A leucine near the C-terminus of the target, a tautomerase enzyme, stood out in this binding site: it projected from a helix, and two helices of a 74-residue minibinder gathered around it. All the structures and outcomes described here were computed from a model of the interface, and none was measured.

Target sequence: MPMIRISTAFPYSDTEKKEISDLIQSCMEEHFDTPKNDRFHIFEQLKGSELIVDPNYWVEQARSDKFIMLYITSGKIRTLDQKSALMKSVTEQLGETYAIPEQDVMFVIVQNTFTEWCFGHAERADQRIQRMLAK

Starting binder sequence: VMTLEEVKAKLRAALAEDDPEDARDRILDIAYDVLIELENAEDADGEDQEEQQANLKRVRKAVKEFLKDFDALN

In silico complex, binder last:
Amino acid sequence: MPMIRISTAFPYSDTEKKEISDLIQSCMEEHFDTPKNDRFHIFEQLKGSELIVDPNYWVEQARSDKFIMLYITSGKIRTLDQKSALMKSVTEQLGETYAIPEQDVMFVIVQNTFTEWCFGHAERADQRIQRMLAK
Amino acid sequence: VMTLEEVKAKLRAALAEDDPEDARDRILDIAYDVLIELENAEDADGEDQEEQQANLKRVRKAVKEFLKDFDALN
Repeated sequence: MPMIRISTAFPYSDTEKKEISDLIQSCMEEHFDTPKNDRFHIFEQLKGSELIVDPNYWVEQARSDKFIMLYITSGKIRTLDQKSALMKSVTEQLGETYAIPEQDVMFVIVQNTFTEWCFGHAERADQRIQRMLAK
Repeated sequence: VMTLEEVKAKLRAALAEDDPEDARDRILDIAYDVLIELENAEDADGEDQEEQQANLKRVRKAVKEFLKDFDALN
């Protein structure tokens, strides 16, 4: 049960945005136990003035104009190993596919609970889980 | 393969949380896993899938009753 905001100032095409979303989803399915159809991605194509990033803070090489931030909200509990495996896999695949250096890939993971989610119908996800258990 | 014994053990372990809200979140996390496993089994083809679905439906019922009993006490 994740939502992902993908934020960059690099001018990707619509096709490239879809491919990046597909790449991230594949990593989520493999390392974050994410179901195939559980995809909620917001691709934020920002102006340089809207994405202000320190080039050097906590990295070994300076960040470039290919900087990309992944803000991930997860309603399901995840382990440190799952978080680390996801971060490694996404970083490696973005590097291989789009030549994005590893210092340009930033993650922030926020964990909440199923009570904080509504997929629609003004129904909390915990209420939906309870209804699905009754079948 | 997710078994009834394994799921019951996870459900009992969730009660180790000091805060009942945290315990309930763990129970819901287990419930979610069972529901996803059942959905995957229903989408797959093969002779063993019917037995697996029947097992997961028994597991789903056990999780339902555990959560009901938990909510009645908390």

That leucine was the target's Leu133, surrounded at the start by the binder's Ala31 and Leu35 from helix 2 and Arg60, Val63 and Lys64 from helix 3. Next to it, the target's Phe114 and Ile129 extended the hydrophobic surface, while its Lys76 faced the binder's Asp29 and Asp33. Every round made a pair of substitutions in the incumbent, the best binder so far.

Round 1 paired L28I with L67V, and predicted binding was essentially unchanged. The binder's Leu28 had rested on the target's Phe114; isoleucine also reached Asp126 and Ile129. Val67 met the target's Gln130 as leucine had. Both swaps kept aliphatic character, and with small gains and losses elsewhere, the starting design remained the incumbent.

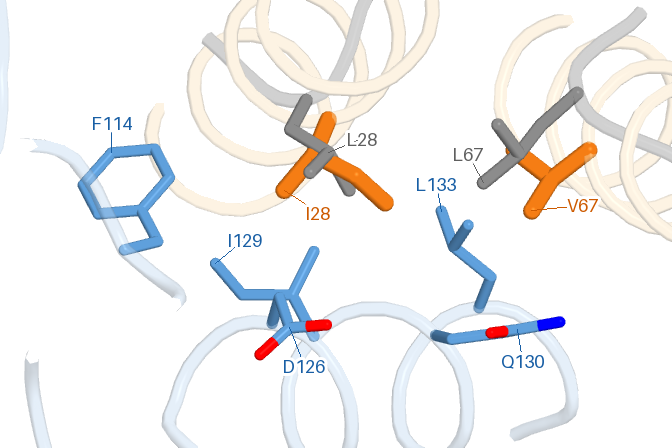
L28I and L67V are shown near the target's Phe114, Ile129 and Gln130, with old side chains in gray, new ones in orange and target residues in blue. Each close-up shows one of several predicted models, with close polar atoms joined by dashes; the text goes by what most predictions agree on, which may be fewer bonds.

With L28M and D29K in round 2, the binder was predicted to bind more weakly. Met28 touched more of the target than leucine had. However, the binder's Asp29 had formed a salt bridge with the target's Lys76 and a hydrogen bond to the backbone of Ile77, and lysine lost both. Placing a positive charge beside another was the likelier cause.

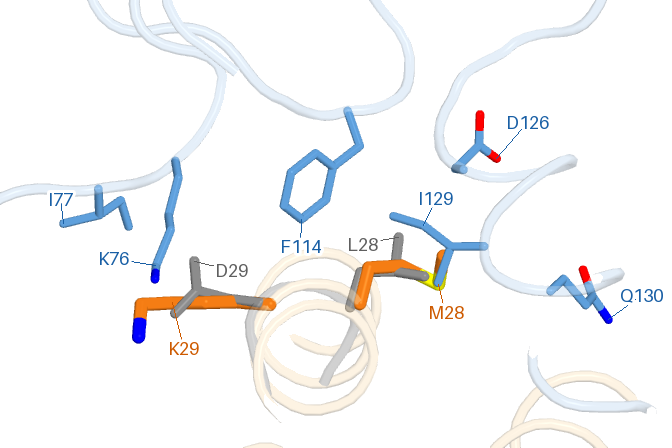
L28M and D29K are shown with the target's Lys76, Ile77 and Phe114.

Round 3, D25S with Y32F, came out level in the prediction. Ser25 lay against the target's Thr113 as aspartate had. Phe32 kept the tyrosine's contacts with the target's Lys76, Phe114 and Ile129 and added Met1, suggesting that the ring mattered more than its hydroxyl. The incumbent stayed.

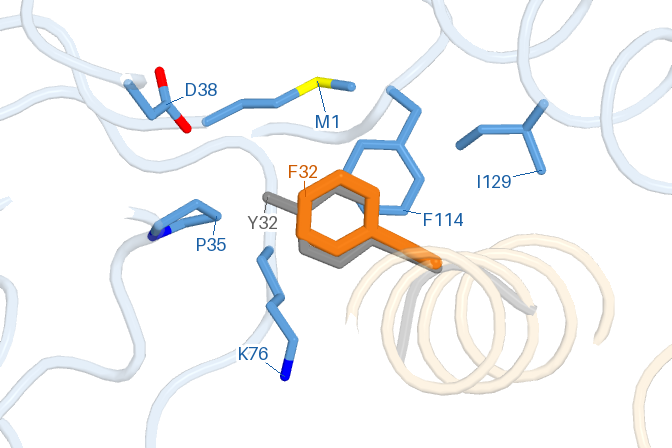
Y32F is shown among the target's Met1, Lys76, Phe114 and Ile129.

D25N and D43E, in round 4, gave a design predicted to bind more tightly. Asn25 sat on the target's Thr113 just as Asp25 had, and binder position 43 made no lasting contact as either acid, so the contacts did not explain the gain. Both substitutions were carried forward in the new incumbent.

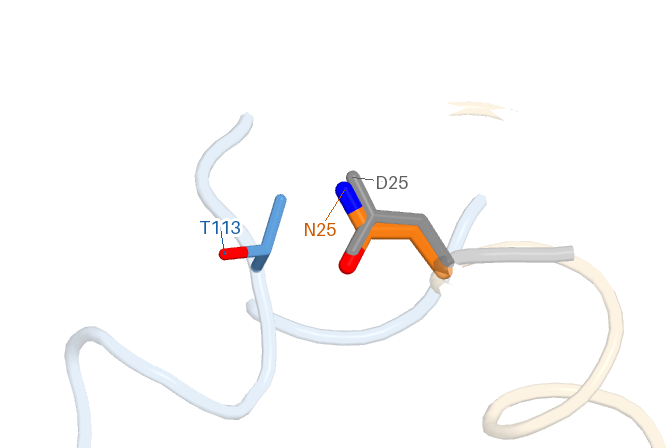
D25N is shown beside the target's Thr113.

Round 5 added A31G and K64H, and the result came out ahead in the prediction. The binder's Ala31 had pressed on the target's Leu133, which glycine only grazed, while His64 took over the lysine's contacts with Leu133 and Ala134. The binder's Leu28 now reached the target's Asp126 and Ile129, although Tyr32 lost a contact with Met1. Removing a methyl group may have let helix 2 settle closer, but neither substitution was tested alone. Both joined the incumbent.

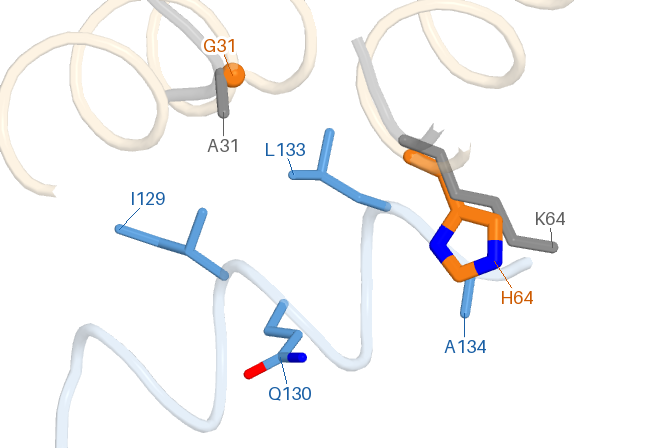
A31G and K64H are shown around the target's Ile129, Leu133 and Ala134.

The round 6 variant, E50P with R60K, was expected to be a much weaker binder. The model could not place it reliably, leaving no new contacts to read. The binder's Arg60 had lain against the target's Leu133 and Lys135 and hydrogen-bonded to the Lys135 backbone. Glu50 had made no steady contact, but proline lacks the amide hydrogen that helices depend on and may have disturbed helix 3.

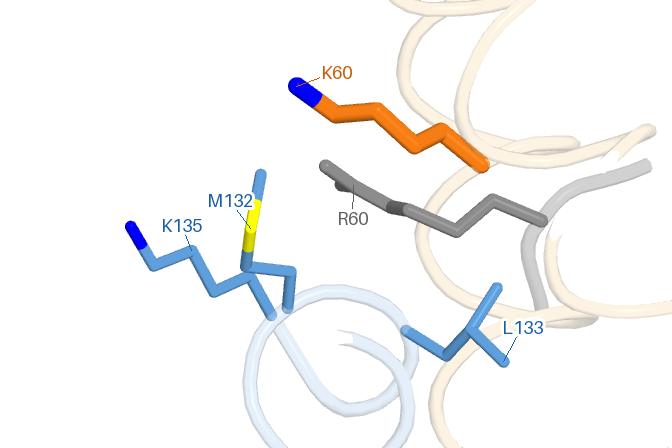
R60K, laid onto the earlier design's pose, is shown with the target's Met132, Leu133 and Lys135.

R60N and H64M came out far behind in the prediction for round 7. Met64 preserved the histidine's contacts with the target's Leu133 and Ala134. Asn60 hydrogen-bonded to the backbone of Leu133 but no longer reached Lys135, the last residue of the target chain. A shorter polar group was apparently a poor replacement for arginine, though methionine may have contributed.

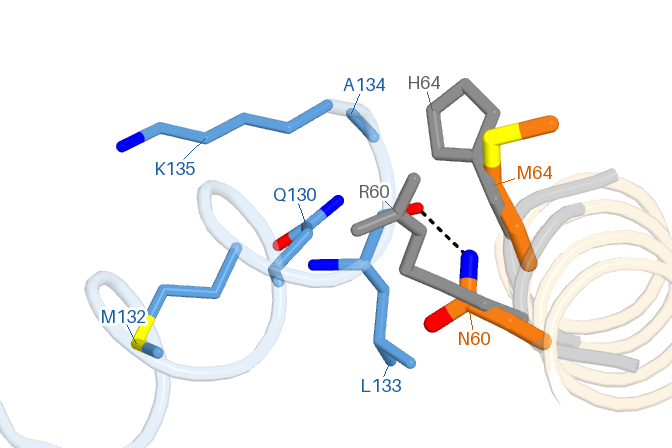
R60N and H64M are shown with the target's Leu133, Ala134 and Lys135.

In round 8, G31A with R60V was predicted to bind more weakly. Ala31 regained its contact with the target's Leu133, while the binder's Leu28 lost Ile129, consistent with the idea that glycine allowed a closer approach. Val60 still touched Leu133 but had neither the length nor the donor group to bond with Lys135. Either change could have cost something.

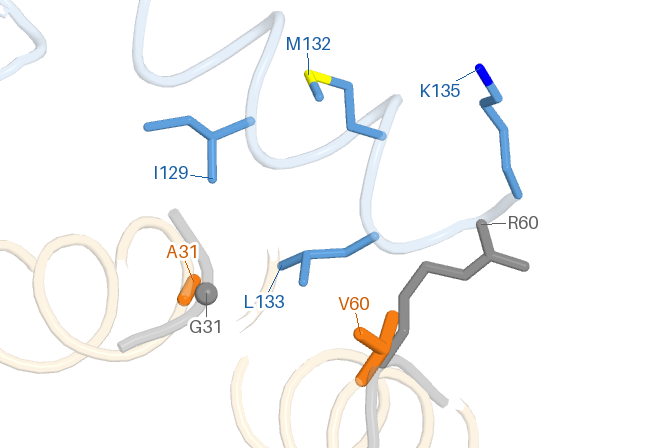
G31A and R60V are shown near the target's Ile129, Leu133 and Lys135.

Round 9 combined L28M and V63Y, and predicted binding became much weaker. Met28 retained the target's Phe114 and Asp126 but let go of Ile129. Tyr63 contacted the target's Leu133 as valine had, yet the binder's His64 lost that contact and Val34 acquired it. The bulky ring probably rearranged the packing around the leucine.

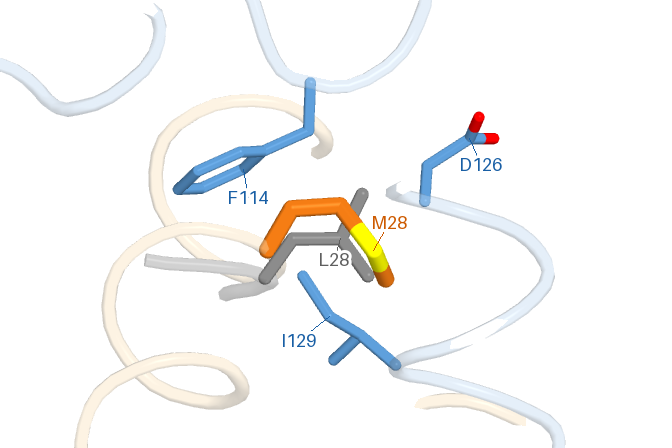
L28M is shown with the target's Phe114, Asp126 and Ile129.

R60K and K68V, in round 10, left the prediction about where it was, and the incumbent was retained. Lys60 kept both the contact with the target's Leu133 and the hydrogen bond to the Lys135 backbone; binder position 68 had no steady contact before or after. A long, positively charged donor thus seemed sufficient at position 60, which pointed to the proline as the trouble in round 6.

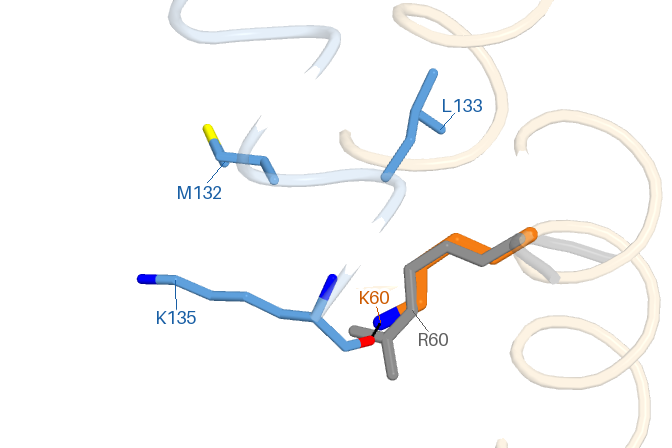
R60K is shown beside the target's Leu133 and Lys135.

Round 11 brought D29F and R60V, yielding what was expected to be a far weaker binder. Phe29 spread over the target's Lys76, Ile77 and Phe114 but gave up the aspartate's salt bridge, and Val60 again missed Lys135. Even a new salt bridge from the binder's Glu43 to the target's Lys36 did not compensate. Extra hydrophobic contact seemed a poor trade for the lost polar bonds.

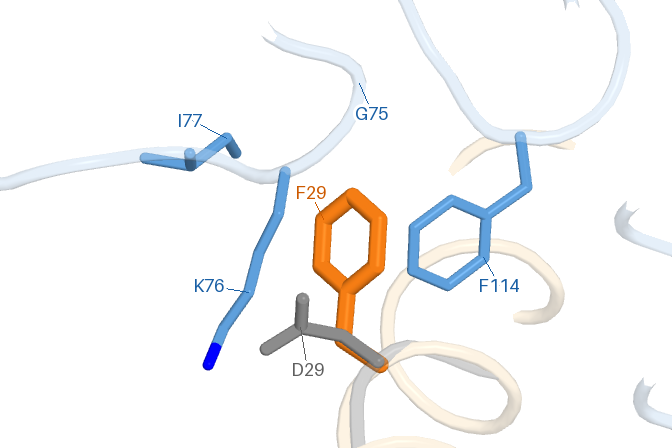
D29F is shown with the target's Lys76, Ile77 and Phe114.

E21A with R24H fell behind in the prediction in round 12. Binder position 21 made no steady contact in either form. The incumbent's Arg24, however, had formed a salt bridge with the target's Asp126 and a hydrogen bond with Gln130. Histidine, shorter and mostly uncharged, merely brushed Gln130, and the binder's Leu28 slipped off Ile129, so position 24 was the more plausible source of the loss.

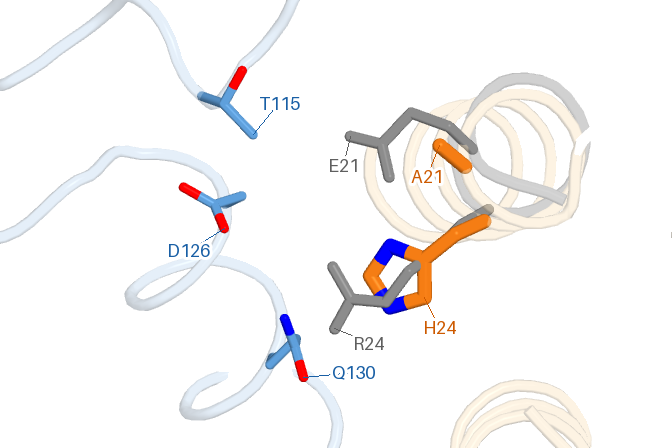
E21A and R24H are shown near the target's Asp126 and Gln130.

For round 13, E21Y and L28K were predicted to make binding far weaker. No dependable model of the complex emerged. The binder's Leu28 had covered the target's Phe114, Asp126 and Ile129, and burying a charge on that largely hydrophobic patch was presumably costly, even with an aspartate nearby. An effect of Tyr21 could not be excluded.

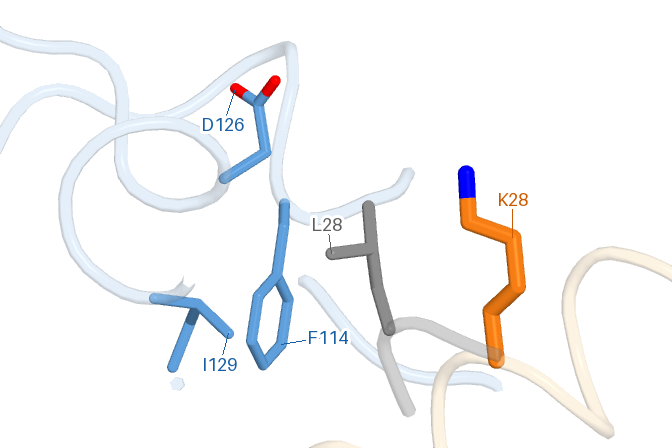
L28K is shown with the target's Phe114, Asp126 and Ile129.

L28Y and V63L put the round 14 design far behind in the prediction. Tyr28 kept all the leucine's partners and added the target's Gln130, while Leu63 stayed on Leu133. But the binder's Arg24 lost its hydrogen bond to Gln130, and Leu67 lost touch with that residue too. The larger side chains seemed to have crowded out their neighbors.

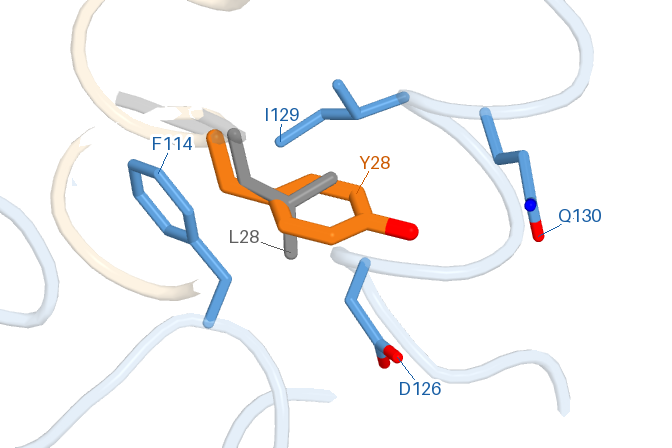
L28Y is shown with the target's Phe114, Ile129 and Gln130.

Round 15 tried L35K and H64K, and a much weaker binder was expected. Its position on the target was too uncertain to interpret. Lysine had already occupied binder position 64 in the starting design, so suspicion fell mainly on position 35. There, leucine had nestled among the target's Ile129, Met132 and Leu133, a nonpolar group offering no partner for a charge.

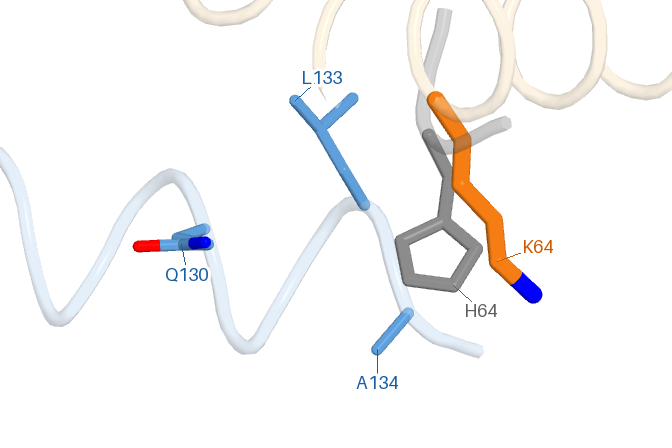
H64K is shown near the target's Gln130, Leu133 and Ala134.

N25P and D33G, in round 16, were predicted to weaken binding greatly. Pro25 still met the target's Thr113, but Gly33 abandoned the aspartate's salt bridge with Lys76. Proline and glycine also both tend to destabilize helices, so the loss could have reflected damage to helix 2 as well as the missing charge.

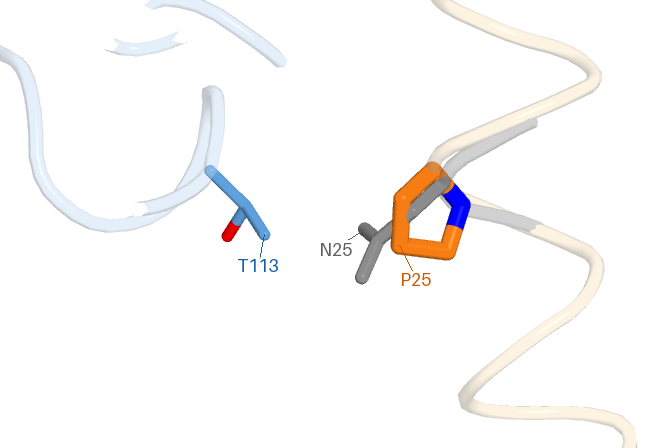
N25P is shown beside the target's Thr113.

In round 17, L28M with R60L came out well behind in the prediction, a large drop. Met28 matched the leucine's contacts with the target's Phe114, Asp126 and Ile129, but the binder's Arg24 lost its salt bridge to Asp126. Leu60, like valine before it, touched the target's Leu133 without bonding to Lys135. Hydrophobic packing had survived while polar links at both ends of the target helix had gone.

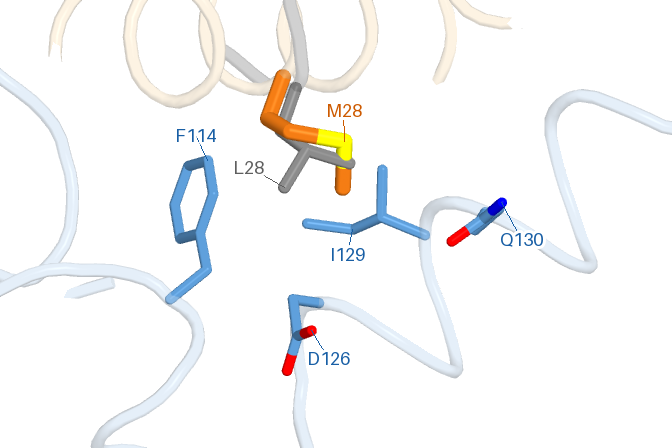
L28M is shown with the target's Phe114, Asp126, Ile129 and Gln130.

The R24N and I36M variant of round 18 was predicted to bind more weakly. Met36 rested on the target's Pro35 as isoleucine had. Asn24 held neither Asp126 nor Gln130 of the target, and the binder's Leu28 again lost Ile129. The resemblance to round 12 suggested that arginine's reach and charge helped seat this end of helix 2.

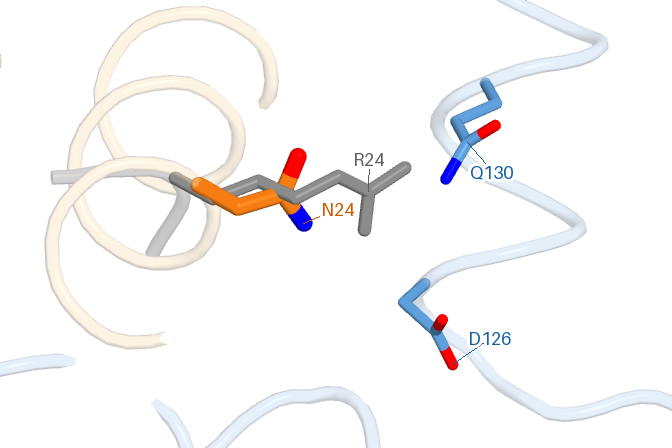
R24N is shown with the target's Asp126 and Gln130.

The best design overall was the incumbent from round 5, carrying D25N, A31G, D43E and K64H. It was predicted to bind far more tightly than the starting design, with a confidently modelled interface.

Final binder sequence: VMTLEEVKAKLRAALAEDDPEDARNRILDIGYDVLIELENAEEADGEDQEEQQANLKRVRKAVHEFLKDFDALN

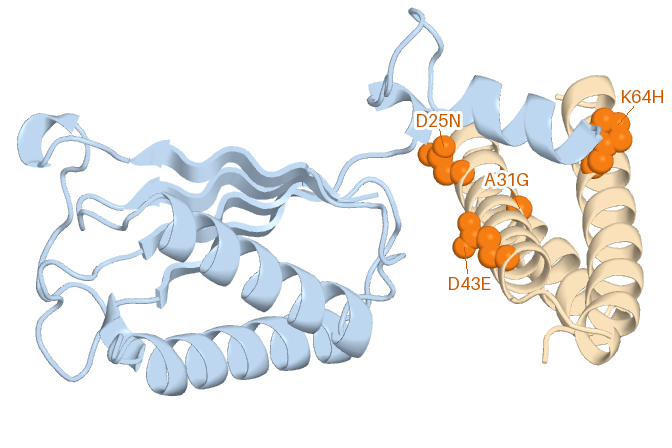
The whole final complex is shown with the target in pale blue, the binder in pale orange and the side chains that differ from the start as orange spheres.

For this target, the predictions favored a closely fitted hydrophobic core over its Phe114, Ile129 and Leu133. On the binder, that meant leucine, or perhaps isoleucine, at 28, an aromatic ring at 32, leucine at 35 and a compact valine at 63. Gly31 with His64, and Asn25 with Glu43, were each favored as a pair, with individual contributions unresolved.

Around that core, the predictions favored polar anchors: binder Arg24 for the target's Asp126 and Gln130, acids at 29 and 33 for its Lys76, and arginine or lysine at 60 for the Lys135 backbone. The things to avoid, each seen only alongside another substitution, were lysine at 28 or 35, tyrosine or methionine at 28, larger residues at 63, proline within the helices, and any replacement that gave up a polar anchor, even when it added hydrophobic contact.